Designing a minibinder against a Cohaesibacter DUF4440 protein

The target is a DUF4440 domain-containing protein from Cohaesibacter. Its site is built mostly from strands and loops, with acidic side chains contributed by a helix.

Target sequence: MKANNSELESELLASWTQFREALVRGDTDALRTLLDDDFKLGHMTGYLQPRQEWLKEIEAGEAVYHSIQDAEVTVHLKTESRATVIARTRTEATVGGTKGQWQMSFVTEYMRRPGDWVAMQTHGSAW

Starting minibinder, 63 residues: NNFDFSEMTDEELEEFLEKRMKKLIEKYGEEGKEVVEEFKGRKYKSLQEAVQWLIYRAWRKFK

Co-folded model of the target and the binder:
């Protein structure tokens, strides 16, 4: 292992940036490479949304992320290969026909694979 | 229909919730009432959280 903690943190911040930017672009091809096959989006309702369902909603324009602006991003390294990224954001999105601006927290669990970090799950909530 | 939930006052958020609950009952009848009753039976950390819950819950149920 050649990466140190500062280097790992930089990789995770870049991974979150790629994830956030792919959402704003609606780039589901990019999201398929960034998100694990079994990725789930946890909602505050308790619903664990499968990756395929979420990507279909993005492709159909049912979930649209107009902008996601980081207010505070924190990286918690659990091991050399496991980390949590907590992003407190101001997010403008249309969901279920309602367009709104929110203080949205994204808590993403990452696992390190050869060459990159893959998001294993994200939980969204108000902050 | 462009809401800035992060900048709305508590009074504005409560007004939004009341209007949305009325719309759910009007559009979906008994099933809408069930969502409204579920909403009212929960505790929320903030009115912004309550708004998020109601929007997402209704969307999932009636989509």
């Amino acid at each position: 292992m050649k990466a140190n903690n500062s280097e790992l943190e930089s990789e995770l911040l870049a991974s979150w940036t790629q994830f956030r930017e792919a959402l704003v672009r609606g780039d589901t091809d990019a999201l398929r490479t960034l998100l694990d096959d079994d990725f789930k989006l946890g909602h505050m309702t308790g619903y664990l949304q499968p990756r395929q369902e979420w990507l279909k909603e993005i492709e159909a324009g049912e979930a649209v992320y107009h902008s996601i602006q980081d207010a505070e991003v924190t990286v918690h390294l659990k091991t050399e290969s496991r980390a949590t990224v907590i992003a407190r954001t101001r997010t403008e999105a249309t969901v279920g026909g309602t367009k709104g601006q929110w203080q949205m927290s994204f808590v993403t669990e990452y696992m390190r694979r050869p060459g990159d970090w893959v998001a294993m799950q994200t939980h969204g909530s108000a902050w | 229909n462009n809401f800035d939930f992060s900048e709305m006052t508590d009074e504005e958020l409560e007004e939004f919730l009341e209007k949305r609950m009325k719309k759910l009952i009007e559009k979906y009848g008994e099933e809408g009432k069930e969502v409204v009753e579920e909403f009212k039976g929960r505790k929320y950390k903030s009115l912004q959280e309550a708004v998020q819950w109601l929007i997402y819950r209704a969307w999932r149920k009636f989509k």

All structures and binding outcomes described here are computed predictions rather than measurements.

In the starting design, the binder's N-terminal loop forms backbone hydrogen bonds with the target strand at Lys99 and Gln101. Its third helix lies across target Met44, Thr45 and Trp102 and reaches Glu57 and Glu62. Each variant is made from the best design so far, called the current lead, and compared with it.

For glutamine in place of binder Trp59, the prediction is impaired binding. Near the end of the third helix, the tryptophan rests against target Glu57, Glu62, Val95 and Gly96, whereas glutamine reaches only Gly96. Binder Gln52 gains a hydrogen bond to the backbone of target Ala126, but this apparently cannot make up for the lost ring. The starting design remains the current lead.

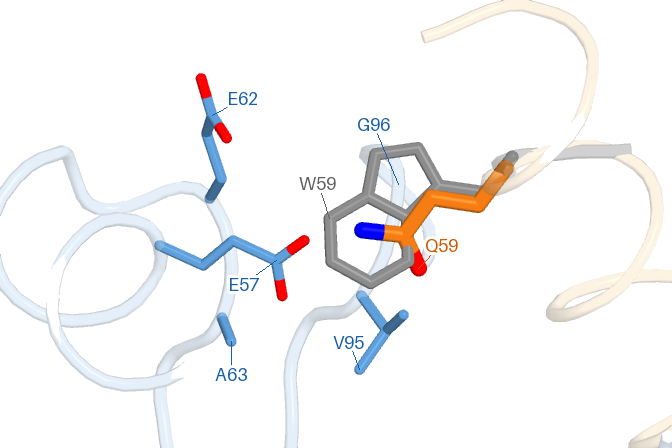
Glutamine (new side chain, orange) in place of Trp59 (old, gray), with target Glu57, Glu62, Val95 and Gly96 in blue. Only one of the repeated predictions is pictured each time, with dashes for its possible hydrogen bonds; the text goes by what most predictions agree on, which may be fewer bonds.

With serine in place of binder Asn2 and tyrosine in place of Trp59, predicted binding comes out stronger. Serine touches target Lys99 just as asparagine does. Tyrosine keeps a ring against target Glu57, Val95 and Gly96 and adds hydrogen bonds to Glu57 and Glu62, while binder Arg60 gains one to target Tyr47. A ring tipped with a hydroxyl plausibly suits this partly nonpolar, partly acidic patch, although neither substitution is tested alone. Both are carried forward.

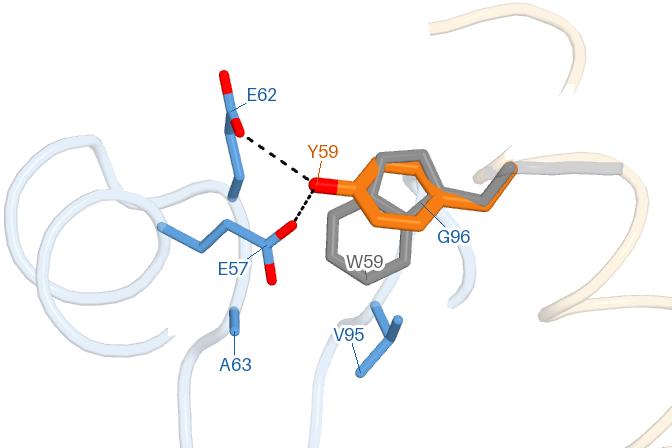
Tyrosine in place of Trp59, with target Glu57, Glu62, Val95 and Gly96.

If lysine stands in place of binder Gln52, affinity is expected to decrease. From the third helix, glutamine contacts target Met44, Trp102, Met104 and Ala126 and hydrogen bonds to the Ala126 backbone. Lysine keeps only Met44 and Trp102, and binder Tyr56 loses touch with target Thr45. A charge is probably unwelcome among such nonpolar neighbors, and the variant is dropped.

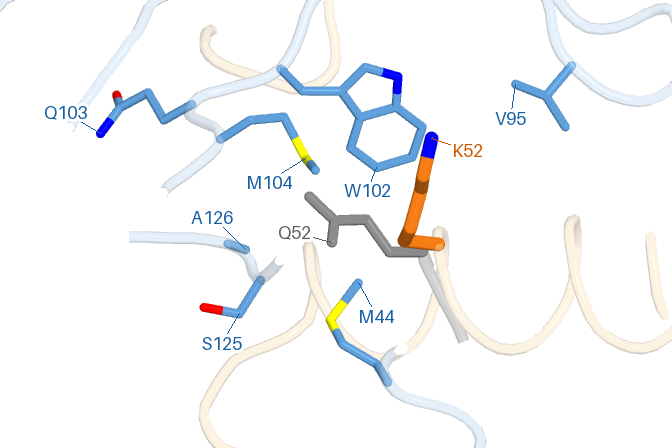
Lysine in place of Gln52, with target Met44, Trp102, Met104 and Ala126.

For glutamine in place of binder Phe3, the model reports poorer binding. Either residue makes backbone hydrogen bonds with target Lys99 and Gln101. The loop even gains contacts, from binder Ser2 to target Glu92 and from binder Ser6 to target Gln103, so the contacts do not explain the decline. Phe3 stays.

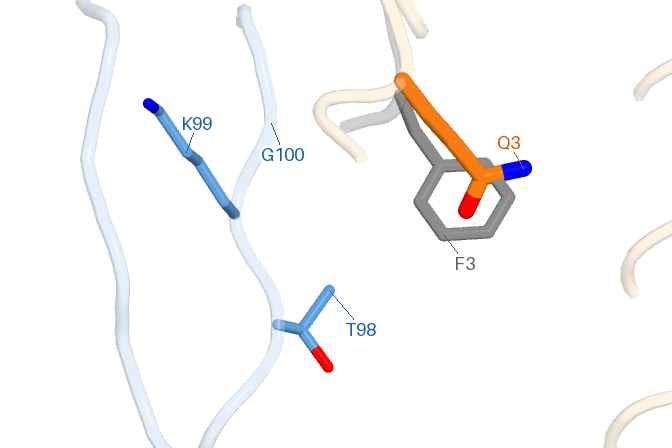
Glutamine in place of Phe3, with target Thr98, Lys99 and Gly100.

With valine in place of binder Asp4, computed binding is about equal to that of the current lead. Both loop residues lie against target Gln101, to which binder Ser6 gains a hydrogen bond. The aspartate's charge seems dispensable, but valine offers no advantage and is not kept.

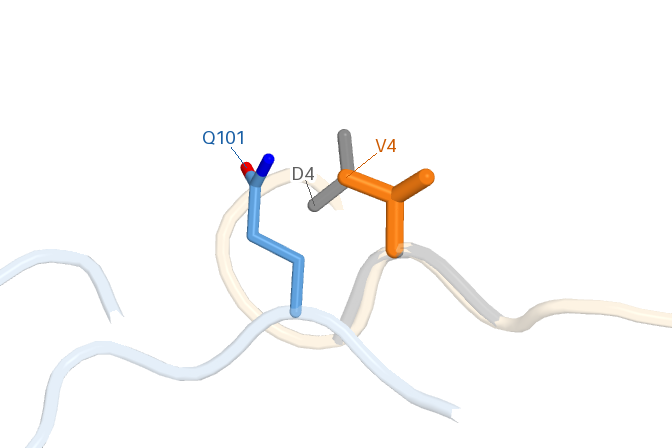
Valine in place of Asp4, with target Gln101.

Given leucine in place of binder Phe3 and glutamate in place of Arg42, affinity is expected to stay put. Leucine preserves the backbone bonds to target Lys99 and Gln101. Arg42, in a loop, only grazes target Met44, and glutamate makes no lasting contact. Binder Ser2 and Ser6 again pick up target Glu92 and Gln103, while binder Phe5 loses target Thr98. Neither substitution is retained.

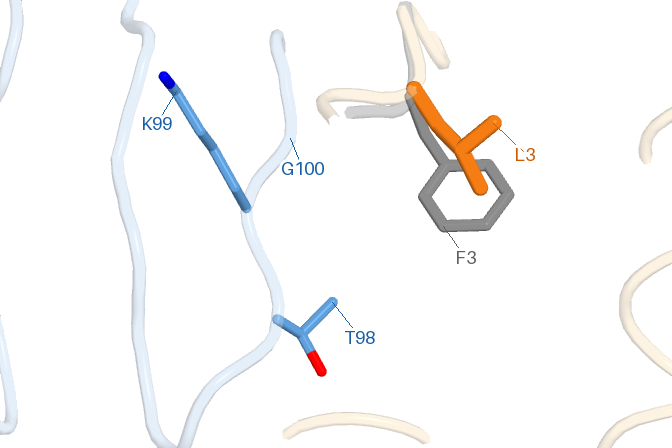
Leucine in place of Phe3, with target Thr98, Lys99 and Gly100.

For glutamine in place of binder Phe3 together with tryptophan in place of Phe5, the prediction is severely impaired binding. In the current lead, Phe5 nestles against target Thr98, Gly100 and Trp102, and both positions bond to the target's backbone. The variant cannot be placed reliably on the target, so its contacts are unknown. Glutamine alone does less harm, which suggests that the bulkier tryptophan adds to the damage. Both are discarded.

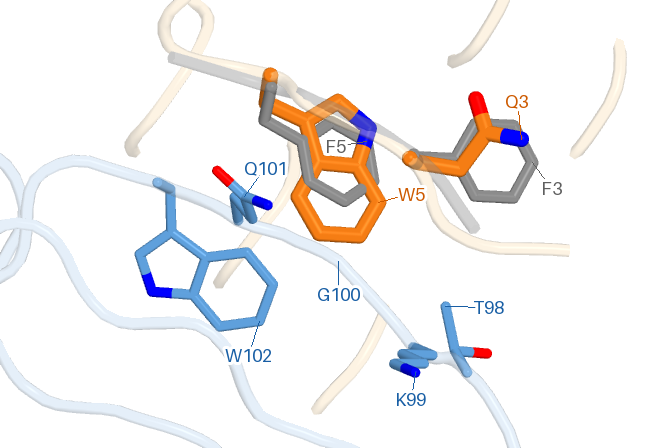
Glutamine in place of Phe3 and tryptophan in place of Phe5, with target Thr98 through Trp102.

With methionine in place of binder Gln52, modelled binding comes out stronger. Methionine gives up the hydrogen bond to target Ala126 but still touches that residue, Met44, Trp102 and Met104, and adds Ser125. Binder Tyr56 also gains contact with target Tyr47. A flexible, nonpolar side chain seems to fit this largely hydrophobic patch better than an amide or a charge. This variant becomes the current lead.

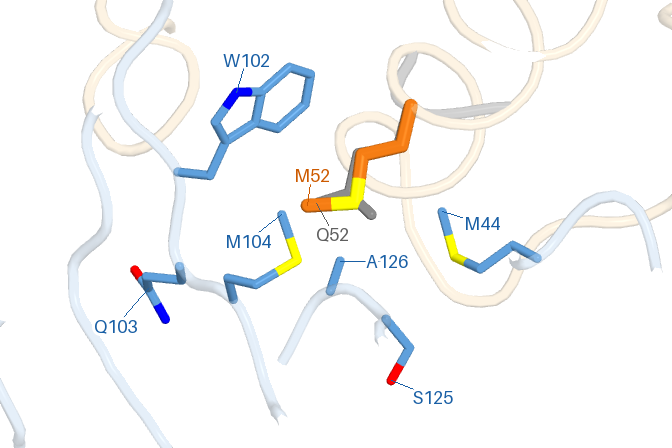
Methionine in place of Gln52, with target Met44, Trp102, Met104, Ser125 and Ala126.

If isoleucine stands in place of binder Phe3, affinity is predicted to hold steady. The backbone bonds to target Lys99 and Gln101 persist, and binder Ser2 gains a hydrogen bond to target Glu92. Since isoleucine and leucine are tolerated and glutamine is not, the position may prefer a hydrophobic side chain without needing a ring. The current lead keeps Phe3.

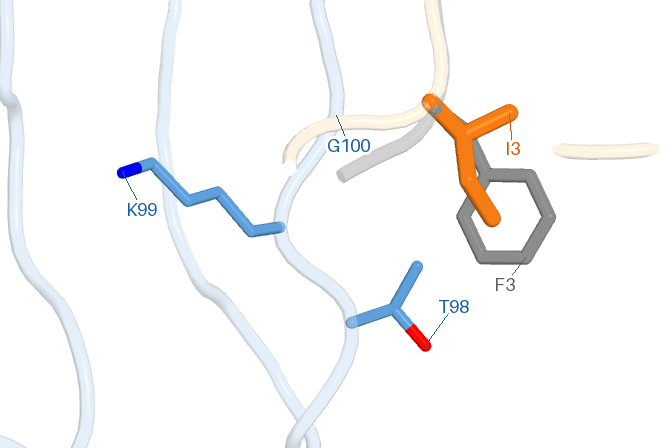
Isoleucine in place of Phe3, with target Thr98, Lys99 and Gly100.

For phenylalanine in place of binder Arg60, the model reports improved binding. In the current lead, this third-helix arginine leans on target Tyr47, hydrogen bonds to it and forms a salt bridge with target Glu53. Phenylalanine instead settles against target His43, Tyr47 and Gln49. Its fit on these strand residues appears to outweigh the lost polar bonds, even though binder Tyr56 also loses a hydrogen bond to target His43 and its packing against Thr45 and Tyr47. Phe60 is carried forward.

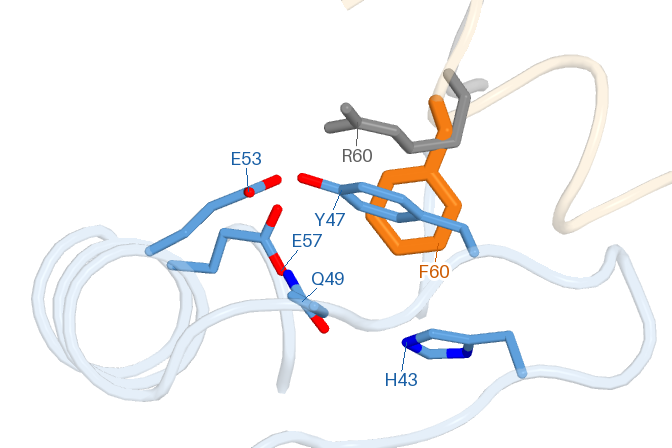
Phenylalanine in place of Arg60, with target His43, Tyr47, Gln49 and Glu53.

With phenylalanine in place of binder Tyr44, predicted binding comes out about level with the current lead. This loop position has no stable contact with the target in either form, so removing the hydroxyl probably leaves the interface undisturbed. Tyr44 stays.

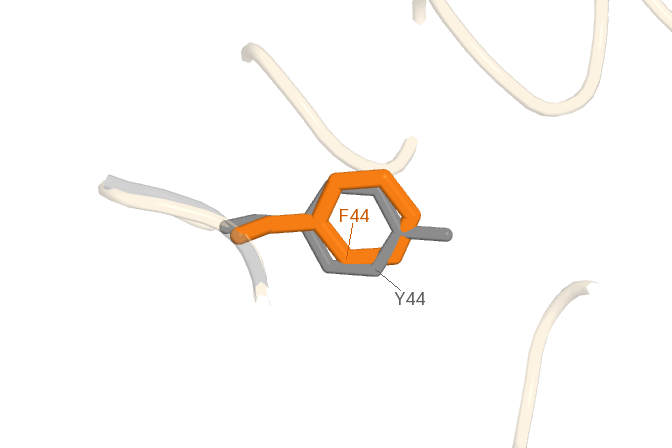
Phenylalanine in place of binder Tyr44, with no target residue near enough to draw.

Given glutamate in place of binder Met21, affinity is expected to remain much the same. The position lies in the first helix, where neither side chain engages the target, which may be why a new charge matters so little. The substitution is not adopted.

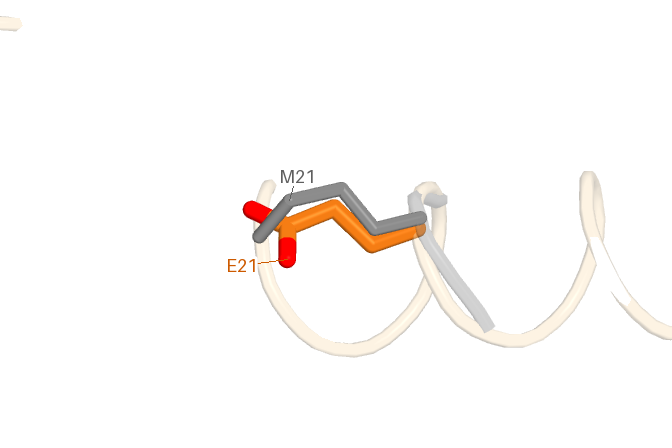
Glutamate in place of Met21, with no target residue close enough to show.

For glutamine in place of binder Glu49, the prediction is essentially unaltered binding. Both residues touch target Met44 from the third helix, and glutamine also meets target Ala126 and hydrogen bonds to its backbone. An added hydrogen bond need not bring a net gain, perhaps because it replaces bonds to water. Glu49 is retained.

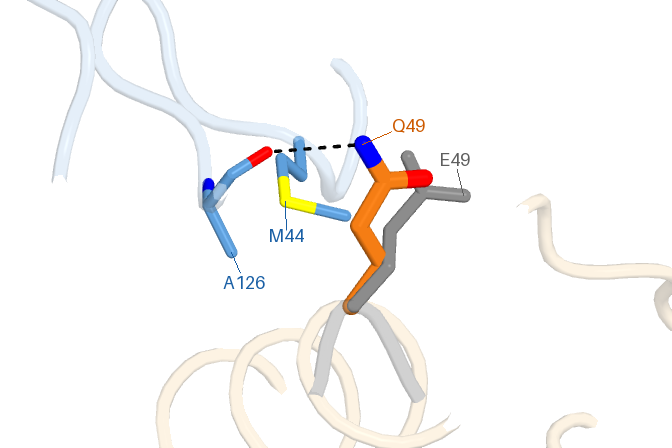
Glutamine in place of binder Glu49, with target Met44 and Ala126.

With methionine in place of binder Asn1, computed binding roughly matches that of the current lead. Either residue merely brushes target Lys99, so the tip of the chain seems to contribute little. The variant is set aside.

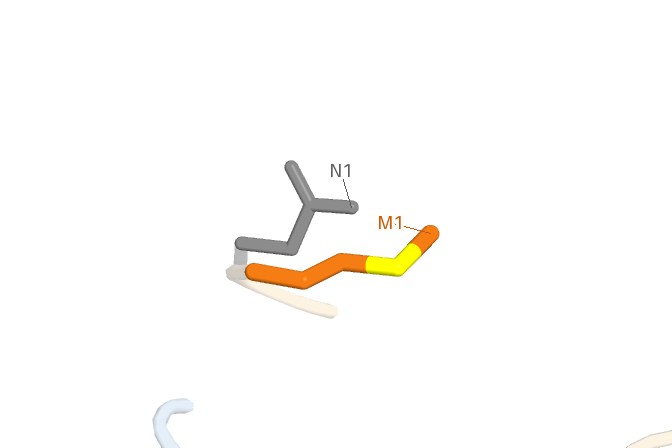
Methionine in place of Asn1, with no target residue near enough to draw.

If tryptophan stands in place of binder Phe5 and proline in place of Val51, affinity is expected to fall sharply. Tryptophan keeps the contacts with target Thr98, Gly100 and Trp102 and the backbone bond to Gln101. Proline loses the valine's contact with target Trp102, and binder Met52 slips away from target Ser125. Lacking a backbone amide hydrogen, proline may disturb the third helix, but Trp5 also occurs in the earlier steep decline, so the blame cannot be apportioned. Neither is kept.

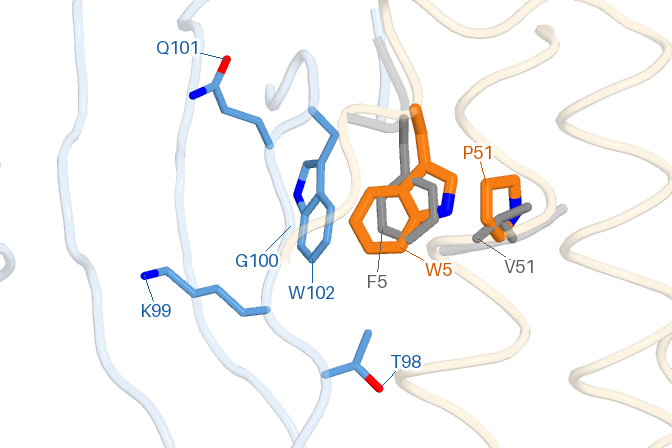
Tryptophan in place of Phe5 and proline in place of Val51, with target Thr98 through Trp102.

For glutamine in place of binder Met52, the model reports impaired binding. Glutamine recovers contact with target Met104 and the hydrogen bond to the Ala126 backbone, but loses Ser125. This reversal supports the inference that nonpolar packing is worth more here than the hydrogen bond. Met52 stays.

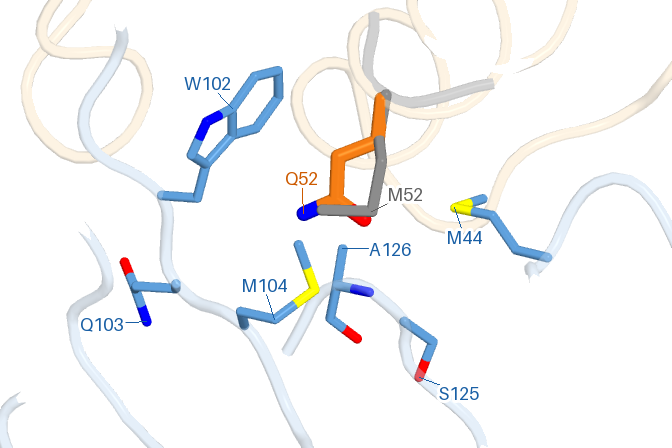
Glutamine in place of Met52, with target Met44, Trp102, Met104, Ser125 and Ala126.

With asparagine in place of binder Phe60, predicted binding comes out weaker. Asparagine still touches target Tyr47 but loses His43 and Gln49, probably because a small amide cannot cover the same surface as the ring. Phe60 is retained.

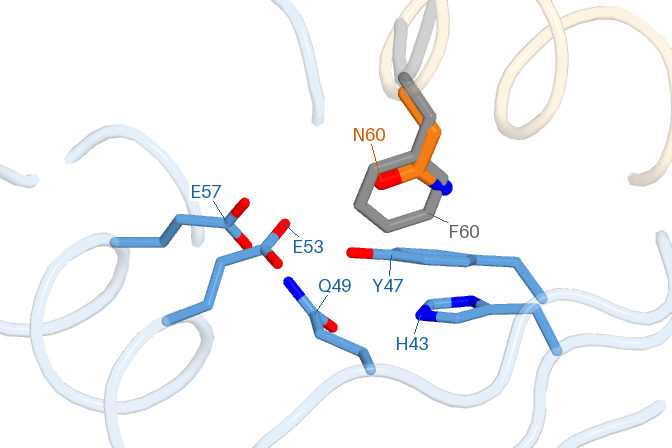
Asparagine in place of Phe60, with target His43, Tyr47 and Gln49.

The best design overall carries Ser2, Met52, Tyr59 and Phe60. It is predicted to bind far better than the starting design, and its interface is modelled with confidence.

Final sequence: NSFDFSEMTDEELEEFLEKRMKKLIEKYGEEGKEVVEEFKGRKYKSLQEAVMWLIYRAYFKFK

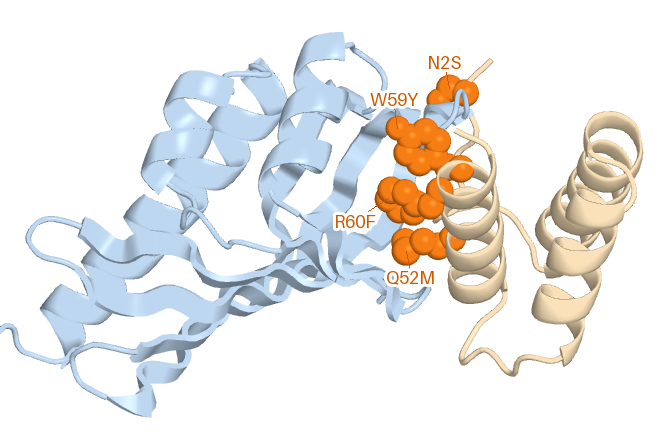
The final complex, with the target pale blue, the binder pale orange and the side chains that differ from the start as orange spheres.

The predictions favor a binder whose N-terminal loop pairs with the target backbone at Lys99 and Gln101, with a hydrophobic residue at binder position 3 and phenylalanine at position 5 against target Thr98, Gly100 and Trp102. On the third helix, they favor keeping Val51 and Ile55 against target Trp102 and placing methionine at position 52 beside target Met44 and Trp102. Binder position 59 does best with an aromatic ring against target Val95 and Gly96, probably tyrosine, which can also hydrogen bond to target Glu57. Position 60 does best with phenylalanine against target His43, Tyr47 and Gln49.

The substitutions tried at binder positions 1, 4, 21, 42, 44 and 49 make little predicted difference. The choices to avoid are glutamine at 3 or 59, lysine or glutamine at 52, and arginine or asparagine at 60. Tryptophan at 5 and proline at 51 are also suspect, although each is seen only alongside another substitution.